Redesigning a minibinder for a ferritin/DPS domain-containing protein

The target is a ferritin/DPS domain-containing protein from Rhodospirillaceae, and the binder is a 65-residue minibinder.

Target sequence: MSKRSNQDVATALGVLLADSYILALKTQNYHWNVVGSDFVQLHQLFGDQYEALSGAVDEVAERIRALGFPAPASFGEFTDRASVKSTAGHPPARDMITALRDDHLTVAKSAYAVIKAAESASDDSSADLATGRVTEHEKAAWMLTALLG

Starting binder sequence: MSEKEKIVEKLKPIFEKLAEEVVEEYEKKYGKSPDELTAEAYKARERVNEIKILYRRIKRAILAA

The two are predicted to dock like this:
């Protein structure tokens, strides 16, 4: 792997990291603030998805470090890199579900960009990590879509 | 090209064919690509991703041996 190819992978991972961190906080917001007749299921689902995203943040950051680059780790850096929109507020439960579904698909696209960069760099470990992230985000999107009925 | 690299090159199209067969089977049954957010489409995409990971792991094991 060349130094430039590793930098391209680390840059793509930085976007995935920022997206994952912002989505984790957004999911935690909805976990704390959801109300309505579906409270029990949504409180549990959003909590579970937050926990999974929190673990993914650590894995992605450590992969950036394994490539020899500093991991971005401030709210400003995350805001600047992310494709996921950081928004305030706690809308009705149905809108929370829709927003999180769309955000998981956005993060899956960021993970696909990591796969493309990693394949160009012959970095199979980053490609495997990001392939796993695509699977998990698409699972979350499917589950959230099913709630919308 | 080393003997290990030649083995990996022979395996690549086999794994690509396996992934293509997952998509082809889905398309035969449902008449479209597995792009929607249904359980069936997700499972097909998950299977394709499992095949890609398996190929990469086998490649690394062969080249490291």

The structures shown here and the effects on binding are all computed; none of them has been measured.

The site lies on helices of the target, and its character changes along its length. At one end, Leu105, Ala141, Trp142 and Thr145 offer a largely greasy surface. In the middle sit Tyr112, Thr131, Thr135, Glu138 and Lys139. The other end is acidic, with Glu119, Asp124 and Asp128. Every residue numbered above 100 is the target's; the binder's numbers stop at 65.

The starting binder meets this site mostly with its second helix. Leu37, in the loop just before that helix, rests against the greasy end. Ala39 and Tyr42 lie near Trp142, Arg45 pairs with Glu138, and Asn49 hydrogen-bonds to Thr135. Ile53 sits on Asp128 and Thr131, while Arg56, Lys59 and Arg60 face the acidic end. Each step below swaps several residues at once and is compared with the running best.

Step 1 makes three swaps: Ser33→Asp in the loop, and Glu46→Tyr and Arg56→Phe in helix 2. The predicted effect is strongly negative, so the start remains the running best. Arg56 had salt bridges to the target's Glu119 and Asp128 and a hydrogen bond to Thr131; Phe56 keeps only packing on Ala127 and Asp128. Tyr46 still rests on Thr135, and residue 33 has no steady contact either way. An uncharged ring cannot replace arginine's charge here, which probably contributes, although neighbouring Arg57 gains a salt bridge to Asp128.

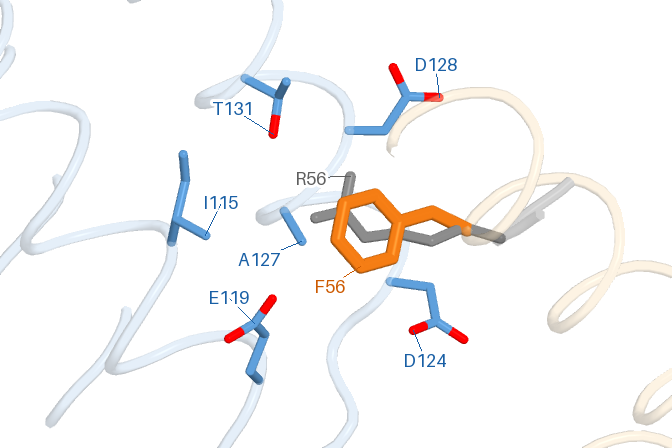
Close-up of Arg56→Phe, with the old side chain gray, the new one orange and target residues including Glu119, Asp124 and Asp128 blue. The close-ups each come from a single predicted structure, whose polar contacts are dashed; the discussion ignores those that don't recur across predictions.

Step 2 combines Arg45→Tyr, Arg56→Gln and Lys59→Arg, all in helix 2. It is expected to reduce affinity by a wide margin, and the running best stands. The model no longer places this binder reliably, so its new contacts cannot be read. What was at stake is clear: salt bridges from Arg45 to Glu138, from Arg56 to Glu119 and Asp128, and from Lys59 to Asp124. Two of the three swaps remove a positive charge facing target acids, a likely part of the problem.

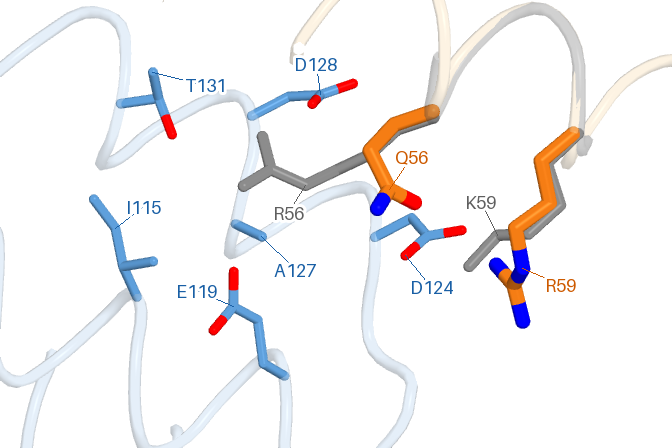
Close-up of Arg56→Gln and Lys59→Arg, laid onto the earlier design's pose, with target residues including Glu119, Asp124 and Asp128.

Step 3 pairs Lys43→Arg with Ile53→Leu, both in helix 2. By the score the variant is far inferior, and it is not carried forward. Residue 43 has no steady contact before or after, and Leu53 packs on the target's Asp128 and Thr131 just as Ile53 did. Elsewhere, Leu37 loses Ala141 and Glu46 loses Thr135. These small changes do not explain so large a drop.

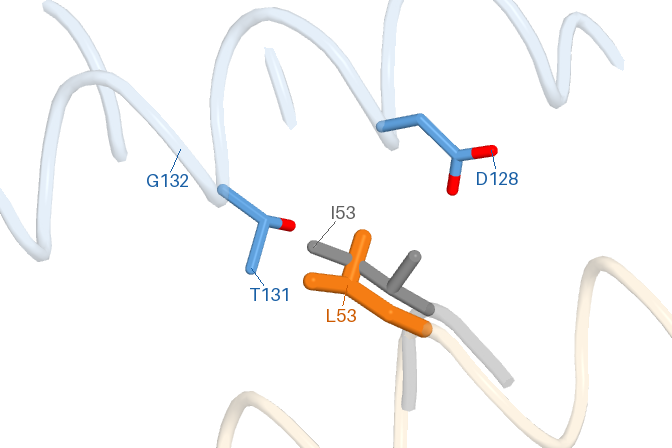
Close-up of Ile53→Leu, with the target's Asp128, Thr131 and Gly132.

Step 4 brings Ala39→Leu and Arg45→Tyr, at the start of helix 2. A large predicted loss follows, and the running best is unchanged. Ala39 had packed on the target's Trp142, and Arg45 had packed on and salt-bridged Glu138. The variant has no dependable modelled position, so the fate of both contacts is unknown. Tyrosine carries no positive charge to pair with Glu138, which may be one reason.

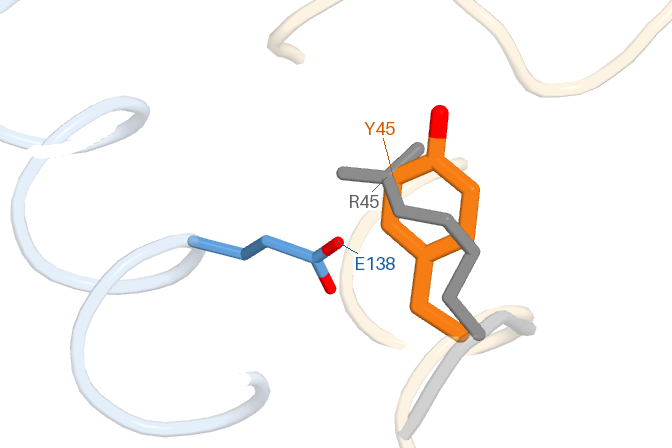
Close-up of Arg45→Tyr, with the target's Glu138.

Step 5 swaps three contact residues along helix 2: Tyr42→Lys, Asn49→His and Ile53→Arg. It is predicted to diminish binding heavily, and the running best is kept. Tyr42 had covered Thr135, Glu138, Lys139 and Trp142; Asn49 had packed on Thr131 and hydrogen-bonded to Thr135; Ile53 had packed on Asp128 and Thr131. The new arrangement is too uncertain to read. Lys42 would give up an aromatic ring beside Trp142 and bring a positive charge near Lys139, a plausible handicap.

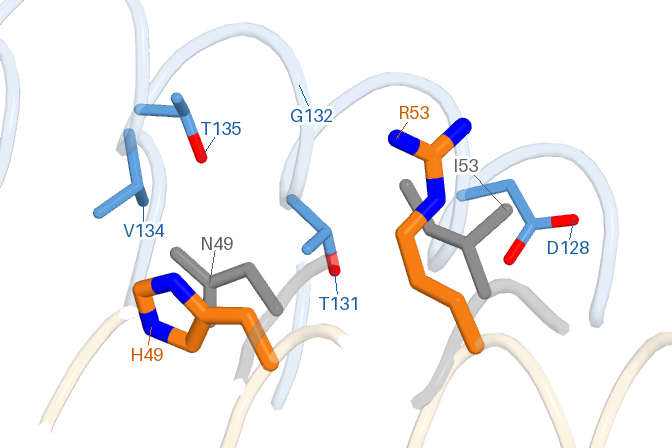
Close-up of Asn49→His and Ile53→Arg, with target residues including Asp128, Thr131 and Thr135.

Step 6 joins Glu36→Pro in the loop to Ala39→Glu and Tyr42→Phe in helix 2. This is a predicted gain, and the variant becomes the running best. The listed contacts hardly move: residue 36 still has none, Glu39 packs on the target's Trp142 as Ala39 did, and Phe42 covers the same four residues as Tyr42. The contacts therefore do not show where the gain comes from. One possibility is that Phe, lacking tyrosine's hydroxyl, is more at ease against Trp142.

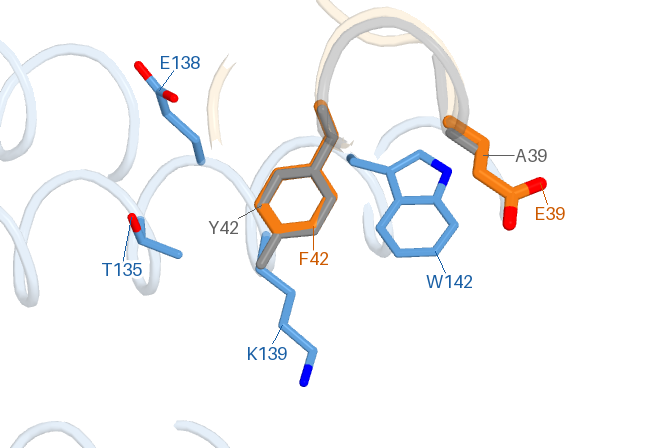
Close-up of Tyr42→Phe and Ala39→Glu, with the target's Thr135, Glu138, Lys139 and Trp142.

Step 7 applies Glu39→Arg, Arg56→Thr and Lys59→Tyr, all in helix 2. The predicted effect is negative and large, so step 6 remains the running best. Glu39 had packed on Trp142, while Arg56 and Lys59 had salt-bridged the target's Glu119, Asp124 and Asp128 between them. The variant's placement is not trustworthy enough to show replacements. Removing two positive charges from the acidic end probably hurts, but the part played by Arg39 cannot be separated.

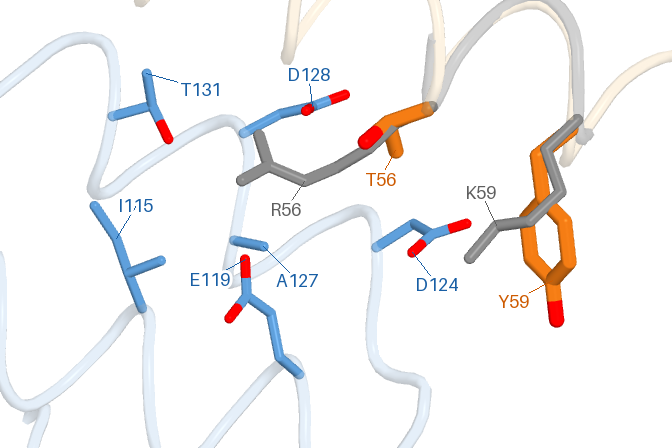
Close-up of Arg56→Thr and Lys59→Tyr, laid onto the earlier design's pose, with target residues including Glu119, Asp124 and Asp128.

Step 8 changes both ends of the interface, with Leu37→Asn in the loop and Arg60→His late in helix 2. It is expected to reduce affinity greatly, and the running best stays. Leu37 had packed on the target's Arg101, Leu105, Ala141 and Thr145; Arg60 had packed on Asp124 and salt-bridged Asp128. The model gives no reliable view of what replaces them. Polar asparagine is a poor match for a surface containing Leu105 and Ala141, a likely factor.

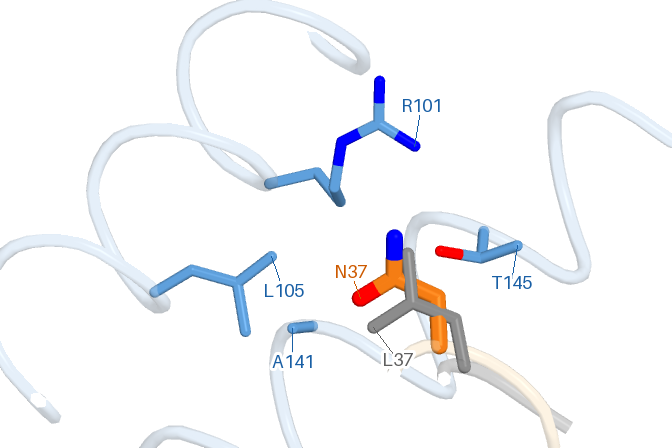
Close-up of Leu37→Asn, with the target's Arg101, Leu105, Ala141 and Thr145.

Step 9 pairs Glu3→Leu in helix 1 with Phe42→Tyr in helix 2. The variant is inferior by the score, and the running best holds. Residue 3 has no steady contact in either form, and Tyr42 keeps all of Phe42's partners: Thr135, Glu138, Lys139 and Trp142. The contacts alone give no cause. The result would fit a mild cost for returning the polar hydroxyl, though Leu3 could also matter.

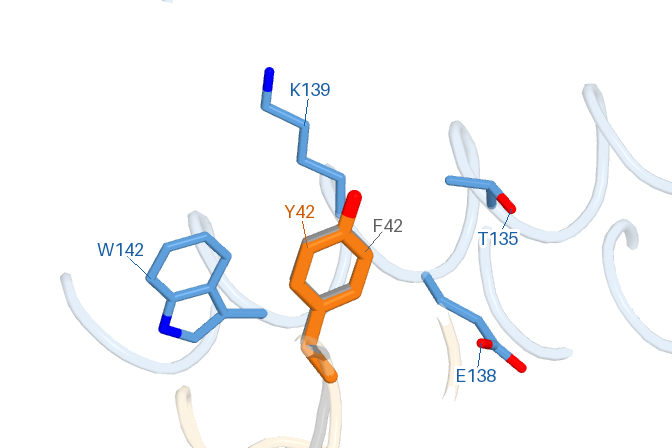
Close-up of Phe42→Tyr, with the target's Thr135, Glu138, Lys139 and Trp142.

Step 10 introduces Phe42→Leu, Arg45→His and Asn49→Met in helix 2. Binding is predicted to diminish sharply, leaving the running best in place. Phe42 had covered Trp142 and its neighbours, Arg45 had hydrogen-bonded to Tyr112 and salt-bridged Glu138, and Asn49 had hydrogen-bonded to Thr135. The variant's own contacts cannot be trusted. Leucine lacks an aromatic ring and methionine is a poor stand-in for asparagine's hydrogen bonding, so both may contribute.

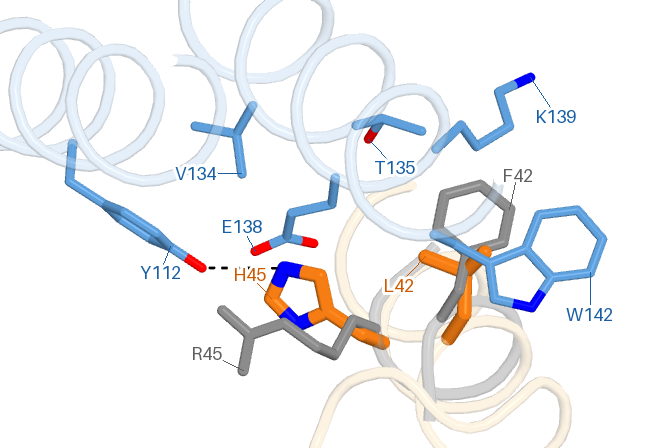
Close-up of Phe42→Leu and Arg45→His, with target residues including Tyr112, Glu138 and Trp142.

Step 11 swaps Tyr30→His in helix 1, and Ala41→Gly and Glu50→Gln in helix 2. The model expects this to enhance affinity, and the variant becomes the running best. None of the three residues touches the target steadily before or after; the only listed change is that Pro36 now packs on Glu138. That says little about the cause. Losing the negative charge of Glu50 could ease repulsion from the acidic target, but this is only a guess.

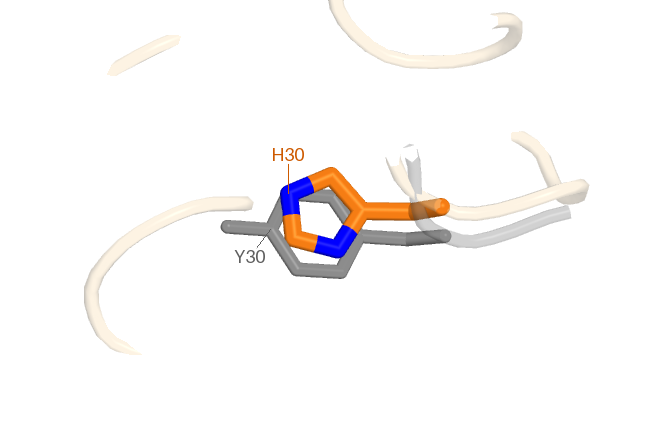
Close-up of Tyr30→His, with no target residue near enough to be drawn.

Step 12 uses larger rings at three contact positions: Leu37→Phe in the loop, and Asn49→Tyr and Lys59→Tyr in helix 2. A large predicted loss results, and step 11 stays the running best. Phe37 keeps Leu105 and Thr145 but loses Arg101 and Ala141. Tyr49 gains hydrogen bonds to the target's Tyr112 and Glu138 and more packing, while Arg45 loses its bond to Tyr112. Tyr59 has only a faint contact with Asp124, where Lys59 had a salt bridge; that lost charge pairing is a probable cost.

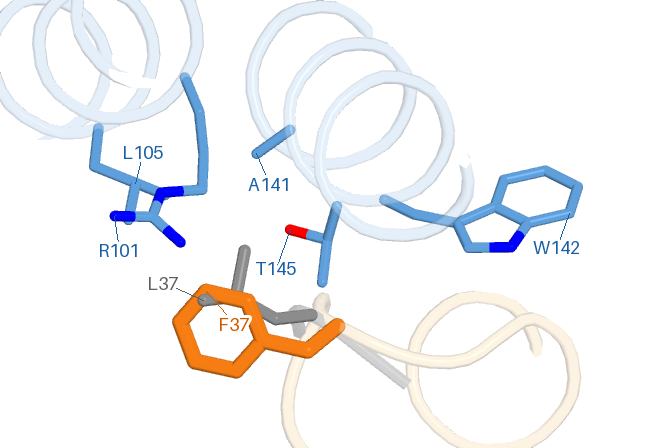
Close-up of Leu37→Phe, with target residues including Arg101, Leu105, Ala141 and Trp142.

Step 13 combines Glu39→Lys, Asn49→Tyr and Arg60→Leu, spread along helix 2. The predicted effect is negative, and the running best is retained. Lys39 still packs on Trp142, and Tyr49 again reaches Tyr112, Val134 and Glu138 on the target. Leu60 keeps packing on Asp124 but loses Arg60's hydrogen bond to that residue's backbone and its salt bridge to Asp128. Arg57 picks up a salt bridge to Asp128, yet the loss of Arg60's charge may still weigh against the variant.

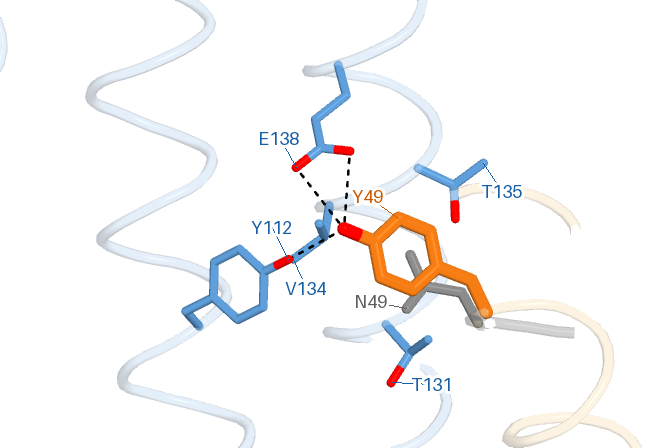
Close-up of Asn49→Tyr, with the target's Tyr112, Thr131, Val134, Thr135 and Glu138.

Step 14 places tyrosine at two positions, Leu37→Tyr in the loop and Arg56→Tyr in helix 2. The score puts it level with the running best, which is therefore not replaced. Tyr37 keeps Arg101, Leu105 and Thr145 but loses Ala141. Tyr56 gives up Arg56's salt bridges yet hydrogen-bonds to the target's Glu119 and packs on Ala127 and Asp128. Arg57 also forms a salt bridge to Asp128, which may help offset the lost charge.

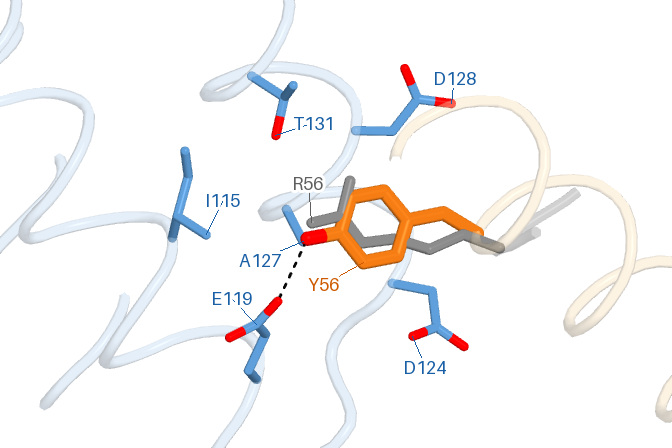
Close-up of Arg56→Tyr, with target residues including Glu119, Ala127, Asp128 and Thr131.

Step 15 makes Arg56→Gln and Lys59→Met, both at the acidic end. By the score it is far inferior, and the running best does not change. Gln56 packs on Ala127 and hydrogen-bonds to the backbone of Asp128, but Arg56's salt bridges to Glu119 and Asp128 are gone. Met59 only grazes Asp124, and Ile53 loses Asp128. Two positive charges vanish opposite target acids, the most likely reason for the drop.

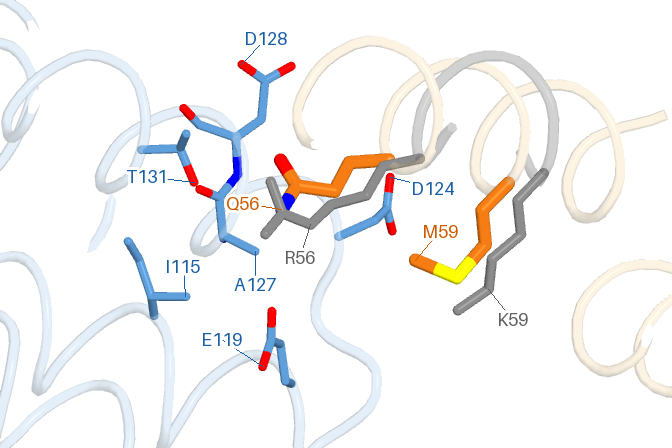
Close-up of Arg56→Gln and Lys59→Met, with target residues including Glu119, Asp124 and Asp128.

Step 16 joins Pro36→Arg in the loop to Ile53→Asn in helix 2. It is predicted to boost binding, and it becomes the running best. Arg36 packs on Leu105 and Glu138 and salt-bridges Glu138, where Pro36 only packed on Glu138. Asn53 keeps Ile53's packing on Asp128 and Thr131 and adds hydrogen bonds to Asp128, including its backbone. Some packing by Leu37, Arg45 and Arg56 is lost. The new polar and charged contacts suit this acidic stretch and plausibly outweigh that, though the two swaps cannot be ranked.

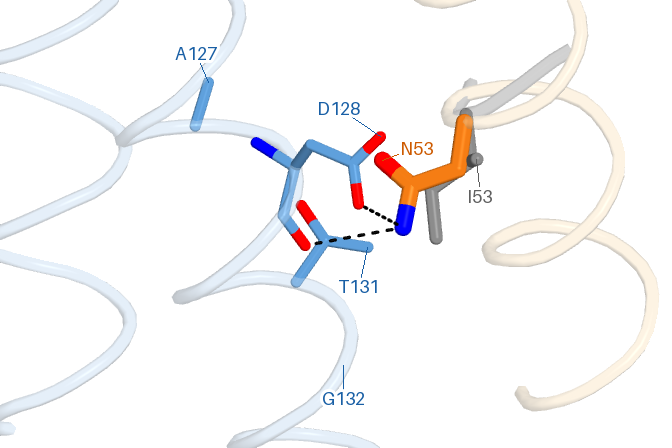
Close-up of Ile53→Asn, with the target's Ala127, Asp128, Thr131 and Gly132.

Step 17 carries Arg36→Pro, Phe42→Tyr and Asn53→Lys. A large predicted loss follows, and step 16 remains the running best. Pro36 loses the salt bridge to Glu138 and the packing on Leu105. Tyr42 keeps its partners and adds a hydrogen bond to the backbone of Thr135. Lys53 still packs on Asp128 and Thr131 but makes neither of Asn53's hydrogen bonds. Losing these polar links probably matters, and a positive charge at 53 does not make up for them.

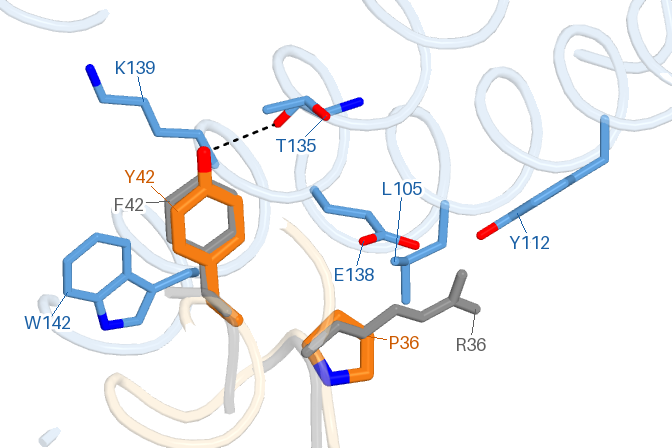
Close-up of Phe42→Tyr and Arg36→Pro, with target residues including Leu105, Thr135, Glu138 and Trp142.

Step 18 swaps Leu37→Glu in the loop and Glu39→Leu at the start of helix 2. The outcome is a predicted loss, and the running best stands. Glu37 loses Leu105 and Ala141 and has only slight contact with Trp142 and Thr145. Leu39 still packs on Trp142, but Phe42 no longer does. A charged side chain in place of Leu37 is a poor match for the greasy end, which likely contributes.

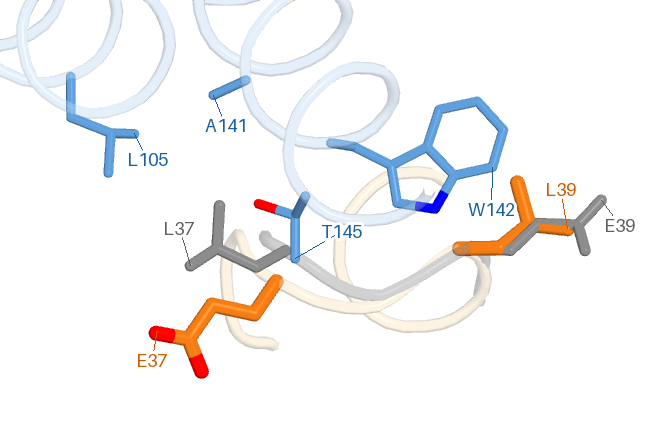
Close-up of Leu37→Glu and Glu39→Leu, with the target's Leu105, Ala141, Trp142 and Thr145.

The overall best is the design from step 16. It is predicted to bind far better than the start, with a confidently modelled interface, and differs from it by Tyr30→His, Glu36→Arg, Ala39→Glu, Ala41→Gly, Tyr42→Phe, Glu50→Gln and Ile53→Asn.

Overall best binder sequence: MSEKEKIVEKLKPIFEKLAEEVVEEYEKKHGKSPDRLTEEGFKARERVNQIKNLYRRIKRAILAA

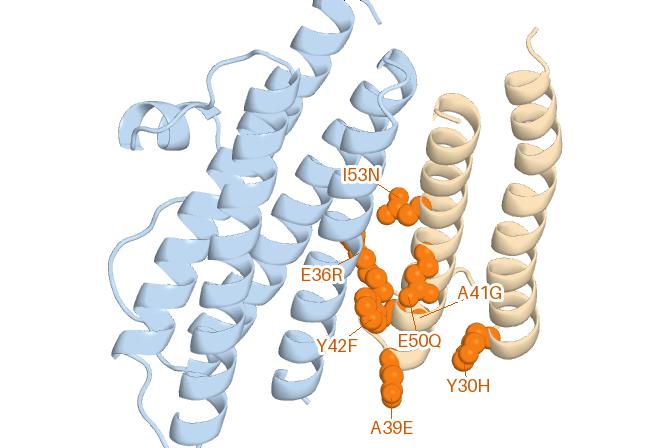
The whole final complex, with the target pale blue, the binder pale orange and the side chains that differ from the start shown as orange spheres.

What does this target want from a binder? Every step changed at least two residues, so these lessons are what the predictions favor, not proven effects of single swaps. At the greasy end, they favor Leu at 37; Tyr is tolerated there alongside Tyr56, while variants with Asn, Glu or Phe all lose. Position 42 wants an aromatic side chain, and Phe does better than Tyr in each comparison, always with other swaps present. Glu at 39 belongs to the best design, but its contact with Trp142 does not explain why.

In the middle, Arg45 and Arg36 offer positive charge to the target's Glu138, and no variant that replaces Arg45 does well. Asn is favored at 49, even though Tyr makes more contacts there: more contact is not always better. Asn also serves well at 53, where it hydrogen-bonds to Asp128; the variants with Leu, Arg or Lys there all lose.

At the acidic end, keep Lys59 and Arg60, and let Arg57 support them. Arg56 is a sound choice, with Tyr a possible alternative, while the variants with Phe, Gln or Thr there fall well short. Above all, avoid stripping positive charge from the side facing Glu119, Asp124 and Asp128, and avoid polar or charged side chains at 37.